The target was an archaeal DUF1805 domain-containing protein, with the sequence: MIICLRGILACGYFNLEVAERFGVTAAIVRGVSSFDEMLEAKVVNVTSKARELGVTEGCSGRDAVLRFS

The starting antibody Fv, numbered sequentially along its heavy (H:) and light (L:) chains, was: VH: QVQLQESGGDLVKPGGSLRLSCAASGFTFSNADMNWVRQAPGKGLEWLSSIKNDGSTTNYADSVKGRFTISRDNAKNSLYLQMNSLRAEDTAVYYCARYLGEEDGGFEFGYWGQGTLVTVSS VL: QSALTQPPSASGSPGQSVTISCTGTSSDIEFLAGVSWYQQHPGKAPKLMIYEVSKRPSGVPDRFSGSKSGNTASLTVSGLQAEDEADYFCSSINLFGNYVFGGGTKLTVL

Co-folded model of the target and the binder:
Amino acid sequence: MIICLRGILACGYFNLEVAERFGVTAAIVRGVSSFDEMLEAKVVNVTSKARELGVTEGCSGRDAVLRFS
Amino acid sequence: QVQLQESGGDLVKPGGSLRLSCAASGFTFSNADMNWVRQAPGKGLEWLSSIKNDGSTTNYADSVKGRFTISRDNAKNSLYLQMNSLRAEDTAVYYCARYLGEEDGGFEFGYWGQGTLVTVSS
Amino acid sequence: QSALTQPPSASGSPGQSVTISCTGTSSDIEFLAGVSWYQQHPGKAPKLMIYEVSKRPSGVPDRFSGSKSGNTASLTVSGLQAEDEADYFCSSINLFGNYVFGGGTKLTVL
Repeated sequence: MIICLRGILACGYFNLEVAERFGVTAAIVRGVSSFDEMLEAKVVNVTSKARELGVTEGCSGRDAVLRFS
Repeated sequence: QVQLQESGGDLVKPGGSLRLSCAASGFTFSNADMNWVRQAPGKGLEWLSSIKNDGSTTNYADSVKGRFTISRDNAKNSLYLQMNSLRAEDTAVYYCARYLGEEDGGFEFGYWGQGTLVTVSS
Repeated sequence: QSALTQPPSASGSPGQSVTISCTGTSSDIEFLAGVSWYQQHPGKAPKLMIYEVSKRPSGVPDRFSGSKSGNTASLTVSGLQAEDEADYFCSSINLFGNYVFGGGTKLTVL
């Protein structure tokens, strides 16, 4: 996962339900094995807090990291 | 008042099987997610498994995945743990546990049974 | 695996305060979901004393308090009494959905 000042870009083992319950800012990408691949992948899920920062499904991991920084 | 009572703990040989039961009362069992947690003698606590209120989703710790099966019967207010391929390191007191919030999917174990002892030894 | 580190023992005299630490093995993120504390007397089931870092369930006296700073949570027991002699376990659920417990701290009242 990539940990930023305001949020987290994470991959497939991340528990979105736990993150949502405790108000974590997170966006999820899948099918990736490196940090560079995470930045180029499409976000497939977000928490409500991530959505408040303008991160939505379909954006790139790079777009999410920029908003979480 | 919430009550949980485990049963079925016994002495078994390595490679054996055992089925634990947990009888629940004092709350609407079919509304509550349920869990199994164990404690080896003189050791700490280890979460083993969870099951959603309707049985739709089960989760397992890596230490027991593939060997243990959690199940429930909401008509009988009962929770079960089927334990197969038992090993010496499975020796522990086994607890059933419910989260603190009756209707929430909370993550704090507010209610515990008394425990049942499983001993795996030659 | 145990991802939470506690001291194996702690002690204090009646009426004093004792603080038990619980430290995660990585960054501050391990405690974002909250920290719980359990008391266990010999031969008994654990009892939830603190949840969500600092909240007390009904029936737990206010001399039990919890706090967190970074990846370290603390349980403070003030006004120590003989019945506080027990094992204390911290717990969290991590962002992968796994429950983790500390190894436990044996509190002795001198």

All structures and outcomes described here were computed, and none was tested in the laboratory.

The variant L:A33L/L:E52D was predicted to bind more tightly than the starting design, which had no reliable binding mode. L:L33 in CDR-L1 packed against target F22, while L:D52 in CDR-L2 grazed R21 and F22 (target residues carry no prefix). Leucine probably offered the aromatic ring more nonpolar surface than alanine could, although the two replacements were not tested separately. This became the working design.

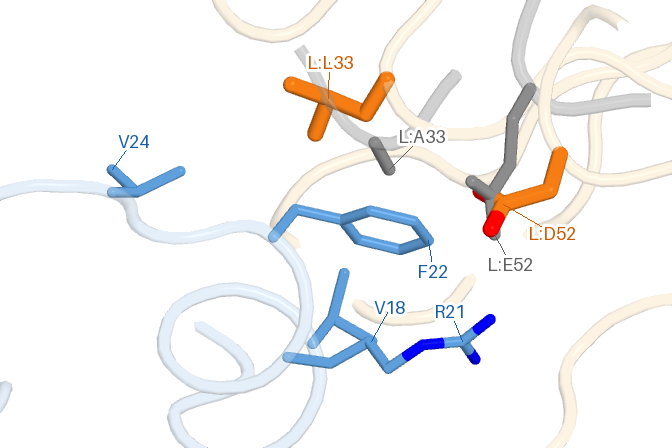
L:A33L/L:E52D beside target V18, R21, F22 and V24, with old side chains gray, new ones orange and target residues blue. Here and below, any dashes link polar atoms that lie close in one sampled model; the text follows the consensus of the predictions, so the two can differ.

With L:N94M/L:G97T, predicted affinity fell sharply. Both CDR-L3 residues had lightly touched V18, and L:G97 also N15, but the variant could not be placed reliably on the target. Such light contacts explained little; the loop may have needed the backbone freedom of glycine.

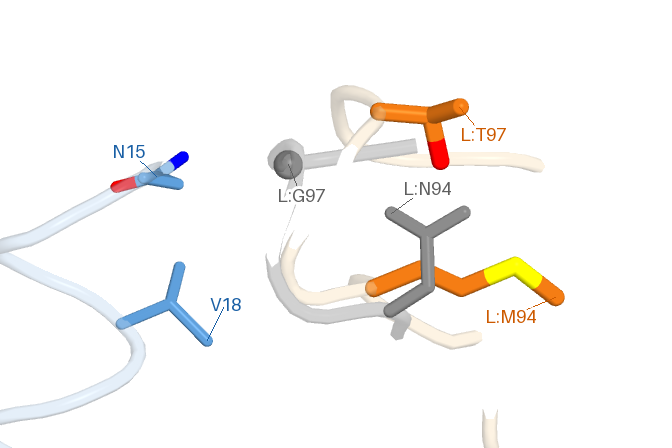
L:N94M/L:G97T with target N15 and V18.

H:F107G/L:L33N was predicted to be strongly deleterious. H:F107 in CDR-H3 had rested against E17, V18, R21 and F22 of the target helix, and L:L33 against F22. Removing the ring and making the leucine polar presumably stripped away the hydrophobic cover of F22, and no dependable pose remained.

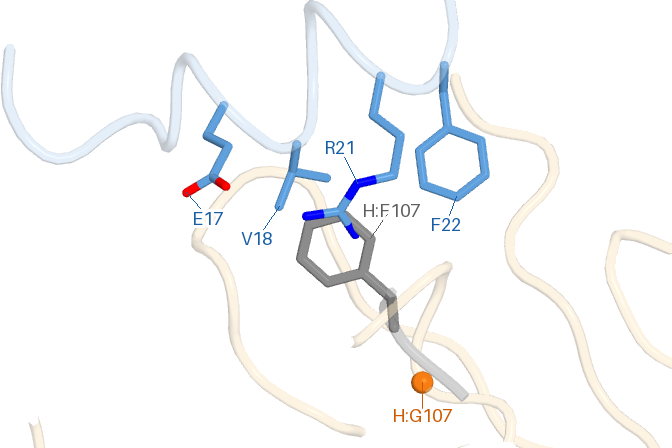
H:F107G with target E17, V18, R21 and F22.

L:I29V/L:L95H was predicted to bind much more weakly. L:I29 in CDR-L1 had made no persistent contact, whereas L:L95 in CDR-L3 had packed against F14 and A19 and formed a backbone-to-backbone hydrogen bond with N15. A polar histidine on that nonpolar patch was the likelier reason the binding mode became uncertain.

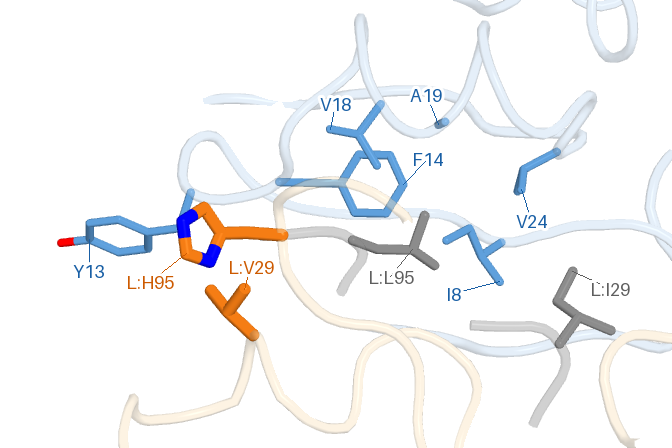
L:I29V/L:L95H with target I8, Y13, F14, V18, A19 and V24.

For H:K52H/L:G34L, the predicted loss of affinity was large, and the pose was unresolved. H:K52 in CDR-H2 had brushed E17, and L:G34 in CDR-L1 had brushed F22. Histidine would largely give up a positive charge near the glutamate, while leucine may have crowded the space beside F22.

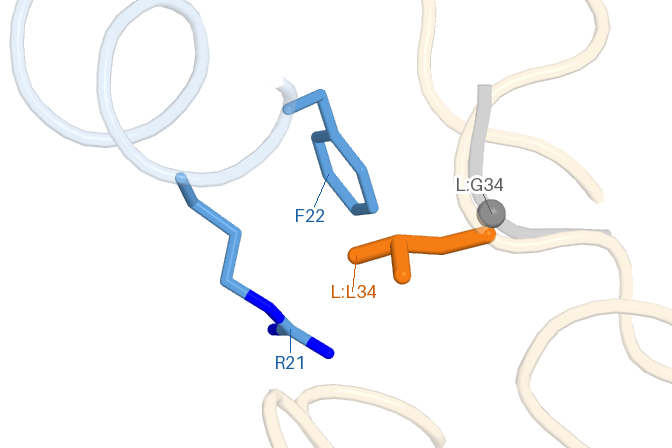
L:G34L laid onto the earlier design's pose, with target R21 and F22.

L:I93M/L:G97Y was predicted to be highly deleterious. L:I93 in CDR-L3 had lain against V18 and F22, and L:G97 had just reached N15 and V18. Methionine kept the hydrophobicity but changed the shape, and tyrosine added a ring where there had been no side chain. Either could explain the lack of a credible complex.

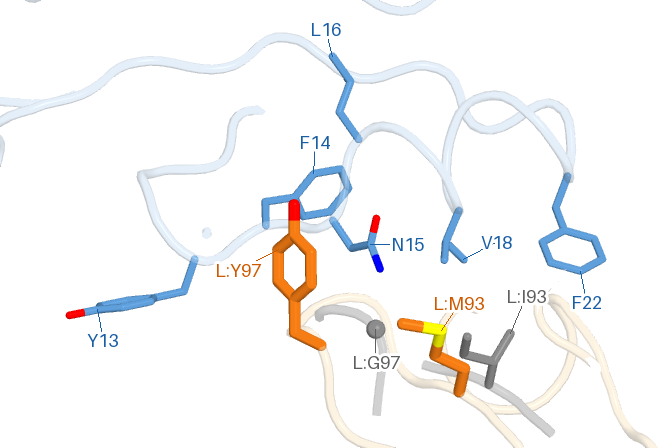
L:I93M/L:G97Y with target Y13, F14, N15, L16, V18 and F22.

H:F107Q/L:E30D lowered predicted affinity, though less severely, and also left the pose uncertain. L:E30 in CDR-L1 had had no lasting contact with the target. The loss therefore probably arose at H:107, where a polar glutamine would poorly replace the ring covering V18 and F22.

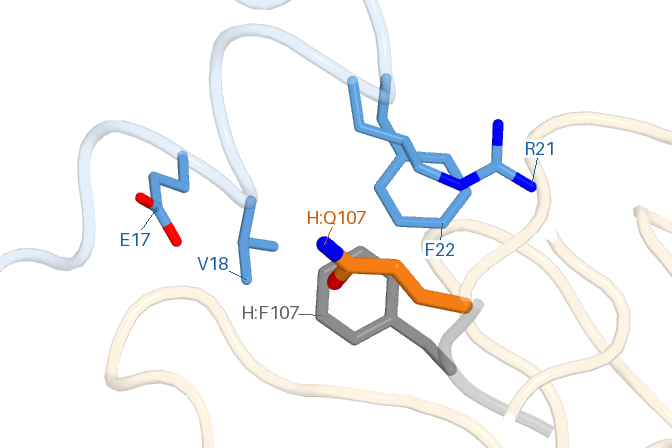
H:F107Q with target E17, V18, R21 and F22.

L:L33I/L:I93L was predicted to bind far more weakly. The original residues had both contacted F22, with L:I93 also meeting V18, and the variant had no trustworthy pose. Since the replacements only moved a branch within each side chain, this surface appeared to select for shape as well as hydrophobicity.

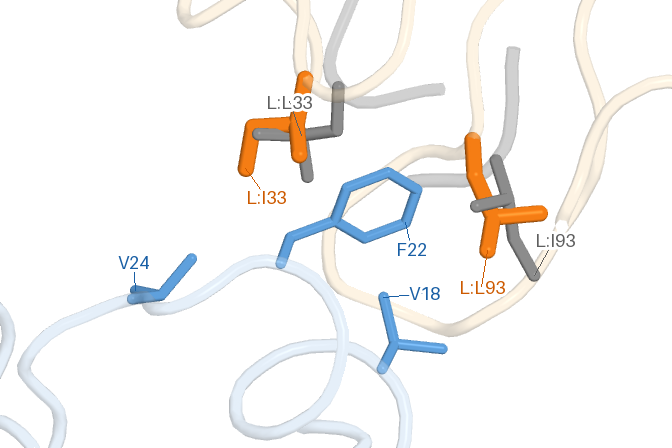
L:L33I/L:I93L with target V18, F22 and V24.

Predicted affinity dropped steeply with H:F107Y/L:L33I. Both positions had packed against F22, and the binding mode could no longer be defined. The tyrosine hydroxyl may have been hard to accommodate against the helix, but isoleucine at L:33 was an equally plausible cause.

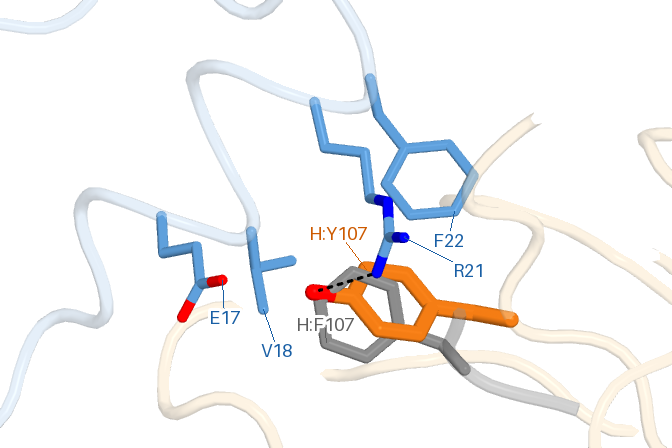
H:F107Y with target E17, V18, R21 and F22.

H:G105P/L:F31S was predicted to be beneficial and became the working design. In CDR-H3, the backbone of H:G105 had hydrogen-bonded to R21, whereas the proline only skimmed E17 and R21 in this model. Neither residue at L:31 in CDR-L1 engaged the target consistently. The contacts did not account for the gain, though proline may have stiffened the loop in a useful conformation.

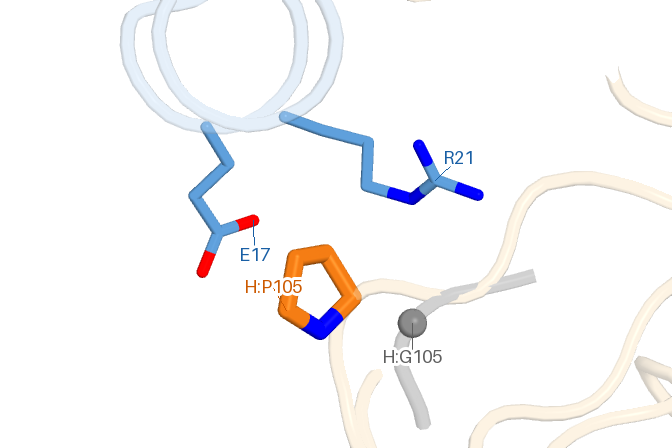
H:G105P with target E17 and R21.

L:L33V/L:G97Q caused a large fall in predicted affinity, with no convincing pose. Valine, shorter than leucine and branched next to the backbone, may have fitted F22 poorly. Glutamine also added bulk near N15 and V18, where threonine and tyrosine had already accompanied losses.

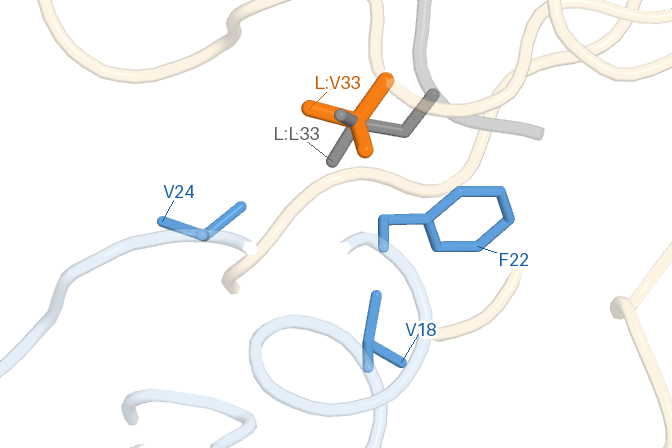
L:L33V with target V18, F22 and V24.

L:D28R/L:Y99H was predicted to bind more tightly and was carried forward as the working design. L:28 in CDR-L1 made only glancing contact with I3 before and after the charge reversal, and L:99 in CDR-L3 had no steady partner on the target in either form. Direct contacts left the improvement unexplained.

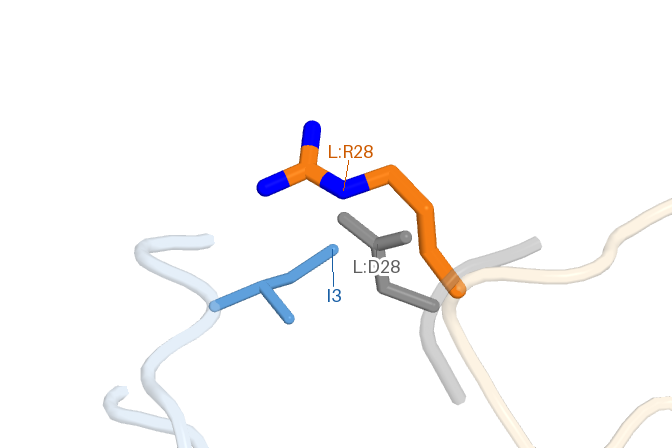
L:D28R with target I3.

H:D104Y/L:L95M was predicted to be strongly deleterious. H:Y104 in CDR-H3 gained a hydrogen bond to R21, where aspartate had made no stable contact. L:M95 kept F14 and the backbone bond to N15, but exchanged A19 for I8 and V24. These new contacts did not explain the loss; the flexible methionine may have fitted less well, or the aspartate may have supported its loop.

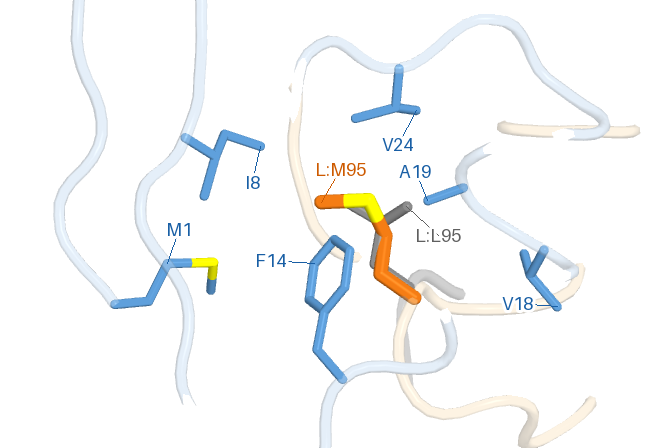
L:L95M with target M1, I8, F14, V18, A19 and V24.

With H:F107I/L:G34I, predicted affinity fell substantially. H:I107 retained R21 and F22 but lost E17 and V18, while L:I34 pressed more fully against F22 than glycine had. Elsewhere, H:P105 gained packing with V18 and L:I29 with I8, and an unfavorable approach of H:D33 to E17 disappeared. However, the salt bridges from H:K52 to E17 and from L:D52 to R21 were lost, which together with the missing ring probably outweighed those gains.

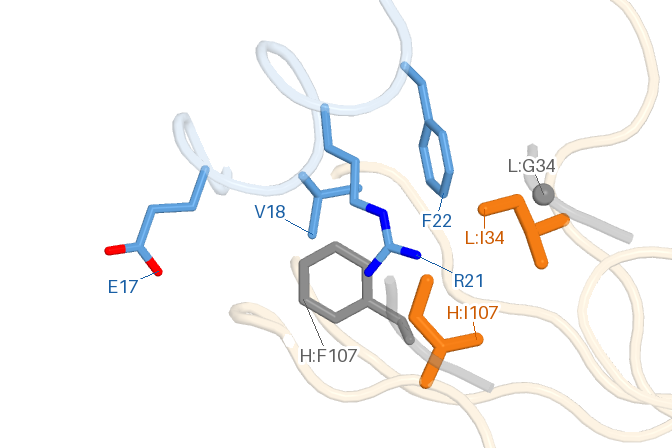
H:F107I/L:G34I with target E17, V18, R21 and F22.

H:F107Y/L:I93R was predicted to bind much more weakly and could not be positioned with confidence. Both original side chains had covered V18 and F22. Adding a hydroxyl and a positive charge there would likely bury polar groups against a nonpolar surface.

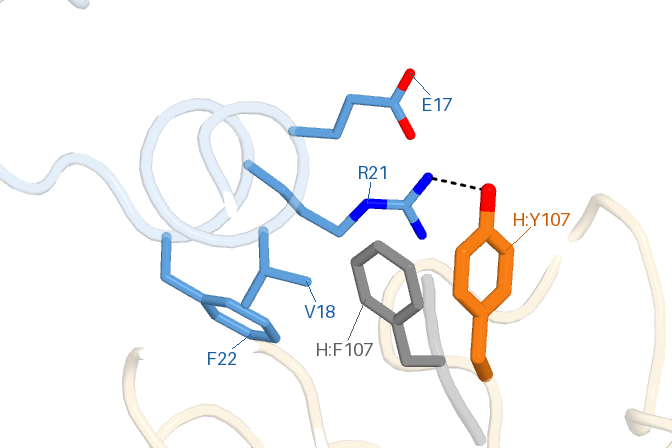
H:F107Y with target E17, V18, R21 and F22.

L:L95K/L:F96Y produced a steep decline in predicted affinity and no reliable complex. In CDR-L3, L:L95 had sat against F14 and A19, and L:F96 against M1, Y13 and F14. A charged lysine on this hydrophobic patch was the more drastic change and the more probable cause.

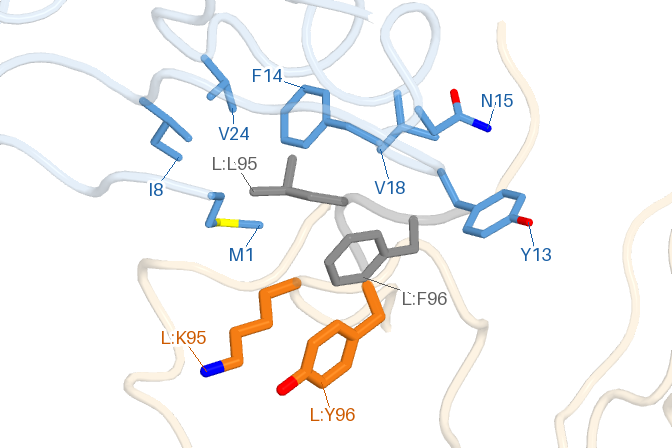
L:L95K/L:F96Y laid onto the earlier design's pose, with target M1, I8, Y13, F14, N15, V18 and V24.

L:L33M/L:F96Y was predicted to be neutral, and the working design was kept. Methionine preserved the packing with F22. Tyrosine retained Y13 and F14 but lost M1, while L:I29 gained contact with I8. This tolerance of tyrosine supported lysine as the main problem in the preceding variant.

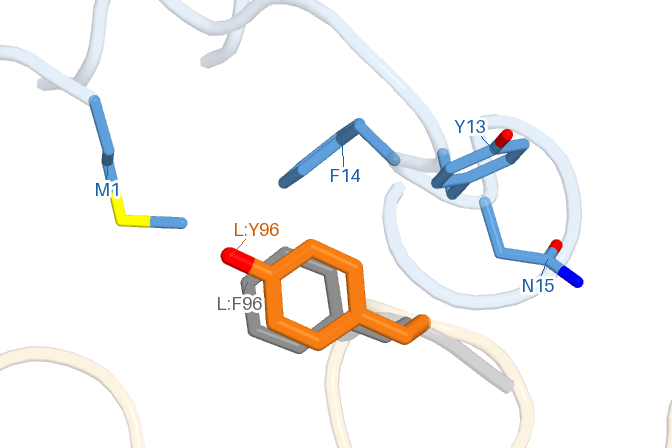
L:F96Y with target M1, Y13, F14 and N15.

H:D104M/L:F96P was predicted to be highly deleterious. Neither residue at H:104 held a target contact, while proline gave up the ring's packing with M1, Y13 and F14 and only grazed Y13 and N15. The binder shifted, losing the L:D52 salt bridge and H:P105 backbone hydrogen bond to R21, along with the L:L95 backbone bond to N15. Proline probably both removed an anchor and distorted CDR-L3.

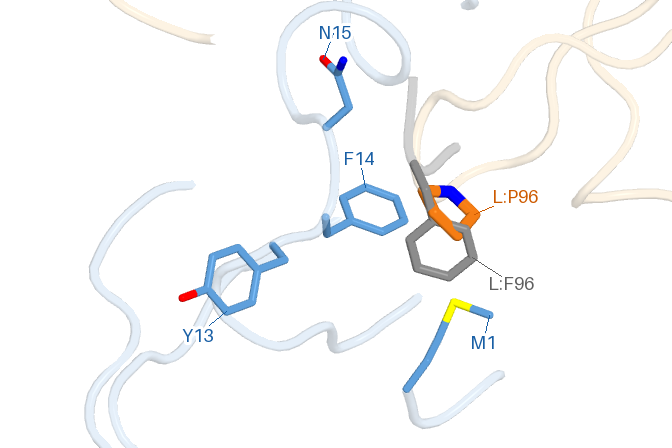
L:F96P with target M1, Y13, F14 and N15.

The best design overall carried H:G105P/L:D28R/L:F31S/L:A33L/L:E52D/L:Y99H and was predicted to bind far more tightly than the start, with a moderately confident interface. Its sequence was: VH: QVQLQESGGDLVKPGGSLRLSCAASGFTFSNADMNWVRQAPGKGLEWLSSIKNDGSTTNYADSVKGRFTISRDNAKNSLYLQMNSLRAEDTAVYYCARYLGEEDPGFEFGYWGQGTLVTVSS VL: QSALTQPPSASGSPGQSVTISCTGTSSRIESLLGVSWYQQHPGKAPKLMIYDVSKRPSGVPDRFSGSKSGNTASLTVSGLQAEDEADYFCSSINLFGNHVFGGGTKLTVL

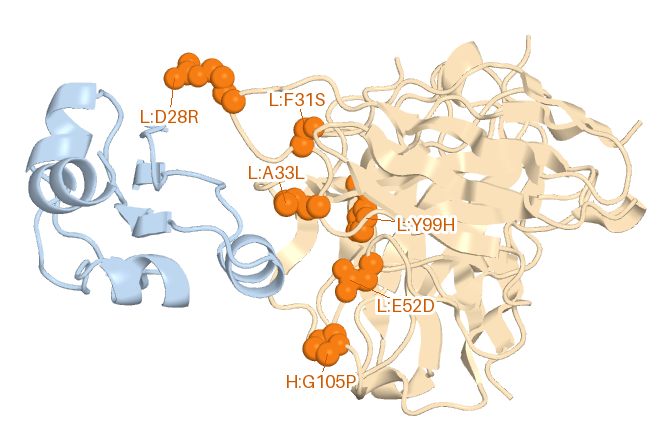
The whole final complex, with the target pale blue, the binder pale orange and side chains that differ from the start as orange spheres.

The predictions favored closely fitted hydrophobic side chains on two parts of this target. On the helix, H:F107 and L:I93 covered V18 and F22, and L:33 met F22, apparently best as leucine or methionine. Toward the target's loops, L:L95 packed against F14 and A19 while its backbone bonded to N15, L:96 suited an aromatic ring against Y13 and F14, and L:I29 contacted M1 and I3. The helix's charged residues were matched by H:K52 at E17 and L:D52 at R21, with the H:P105 backbone also bonding to R21, although H:D33 remained unfavorably close to E17.

Because replacements were always paired, individual effects remained inferences. On that basis, the predictions favored keeping glycine at L:34 and L:97 and aspartate at H:104. They argued against polar or charged groups on the hydrophobic patches, isoleucine or valine at L:33, proline at L:96, and even conservative changes at H:107, L:93 and L:95.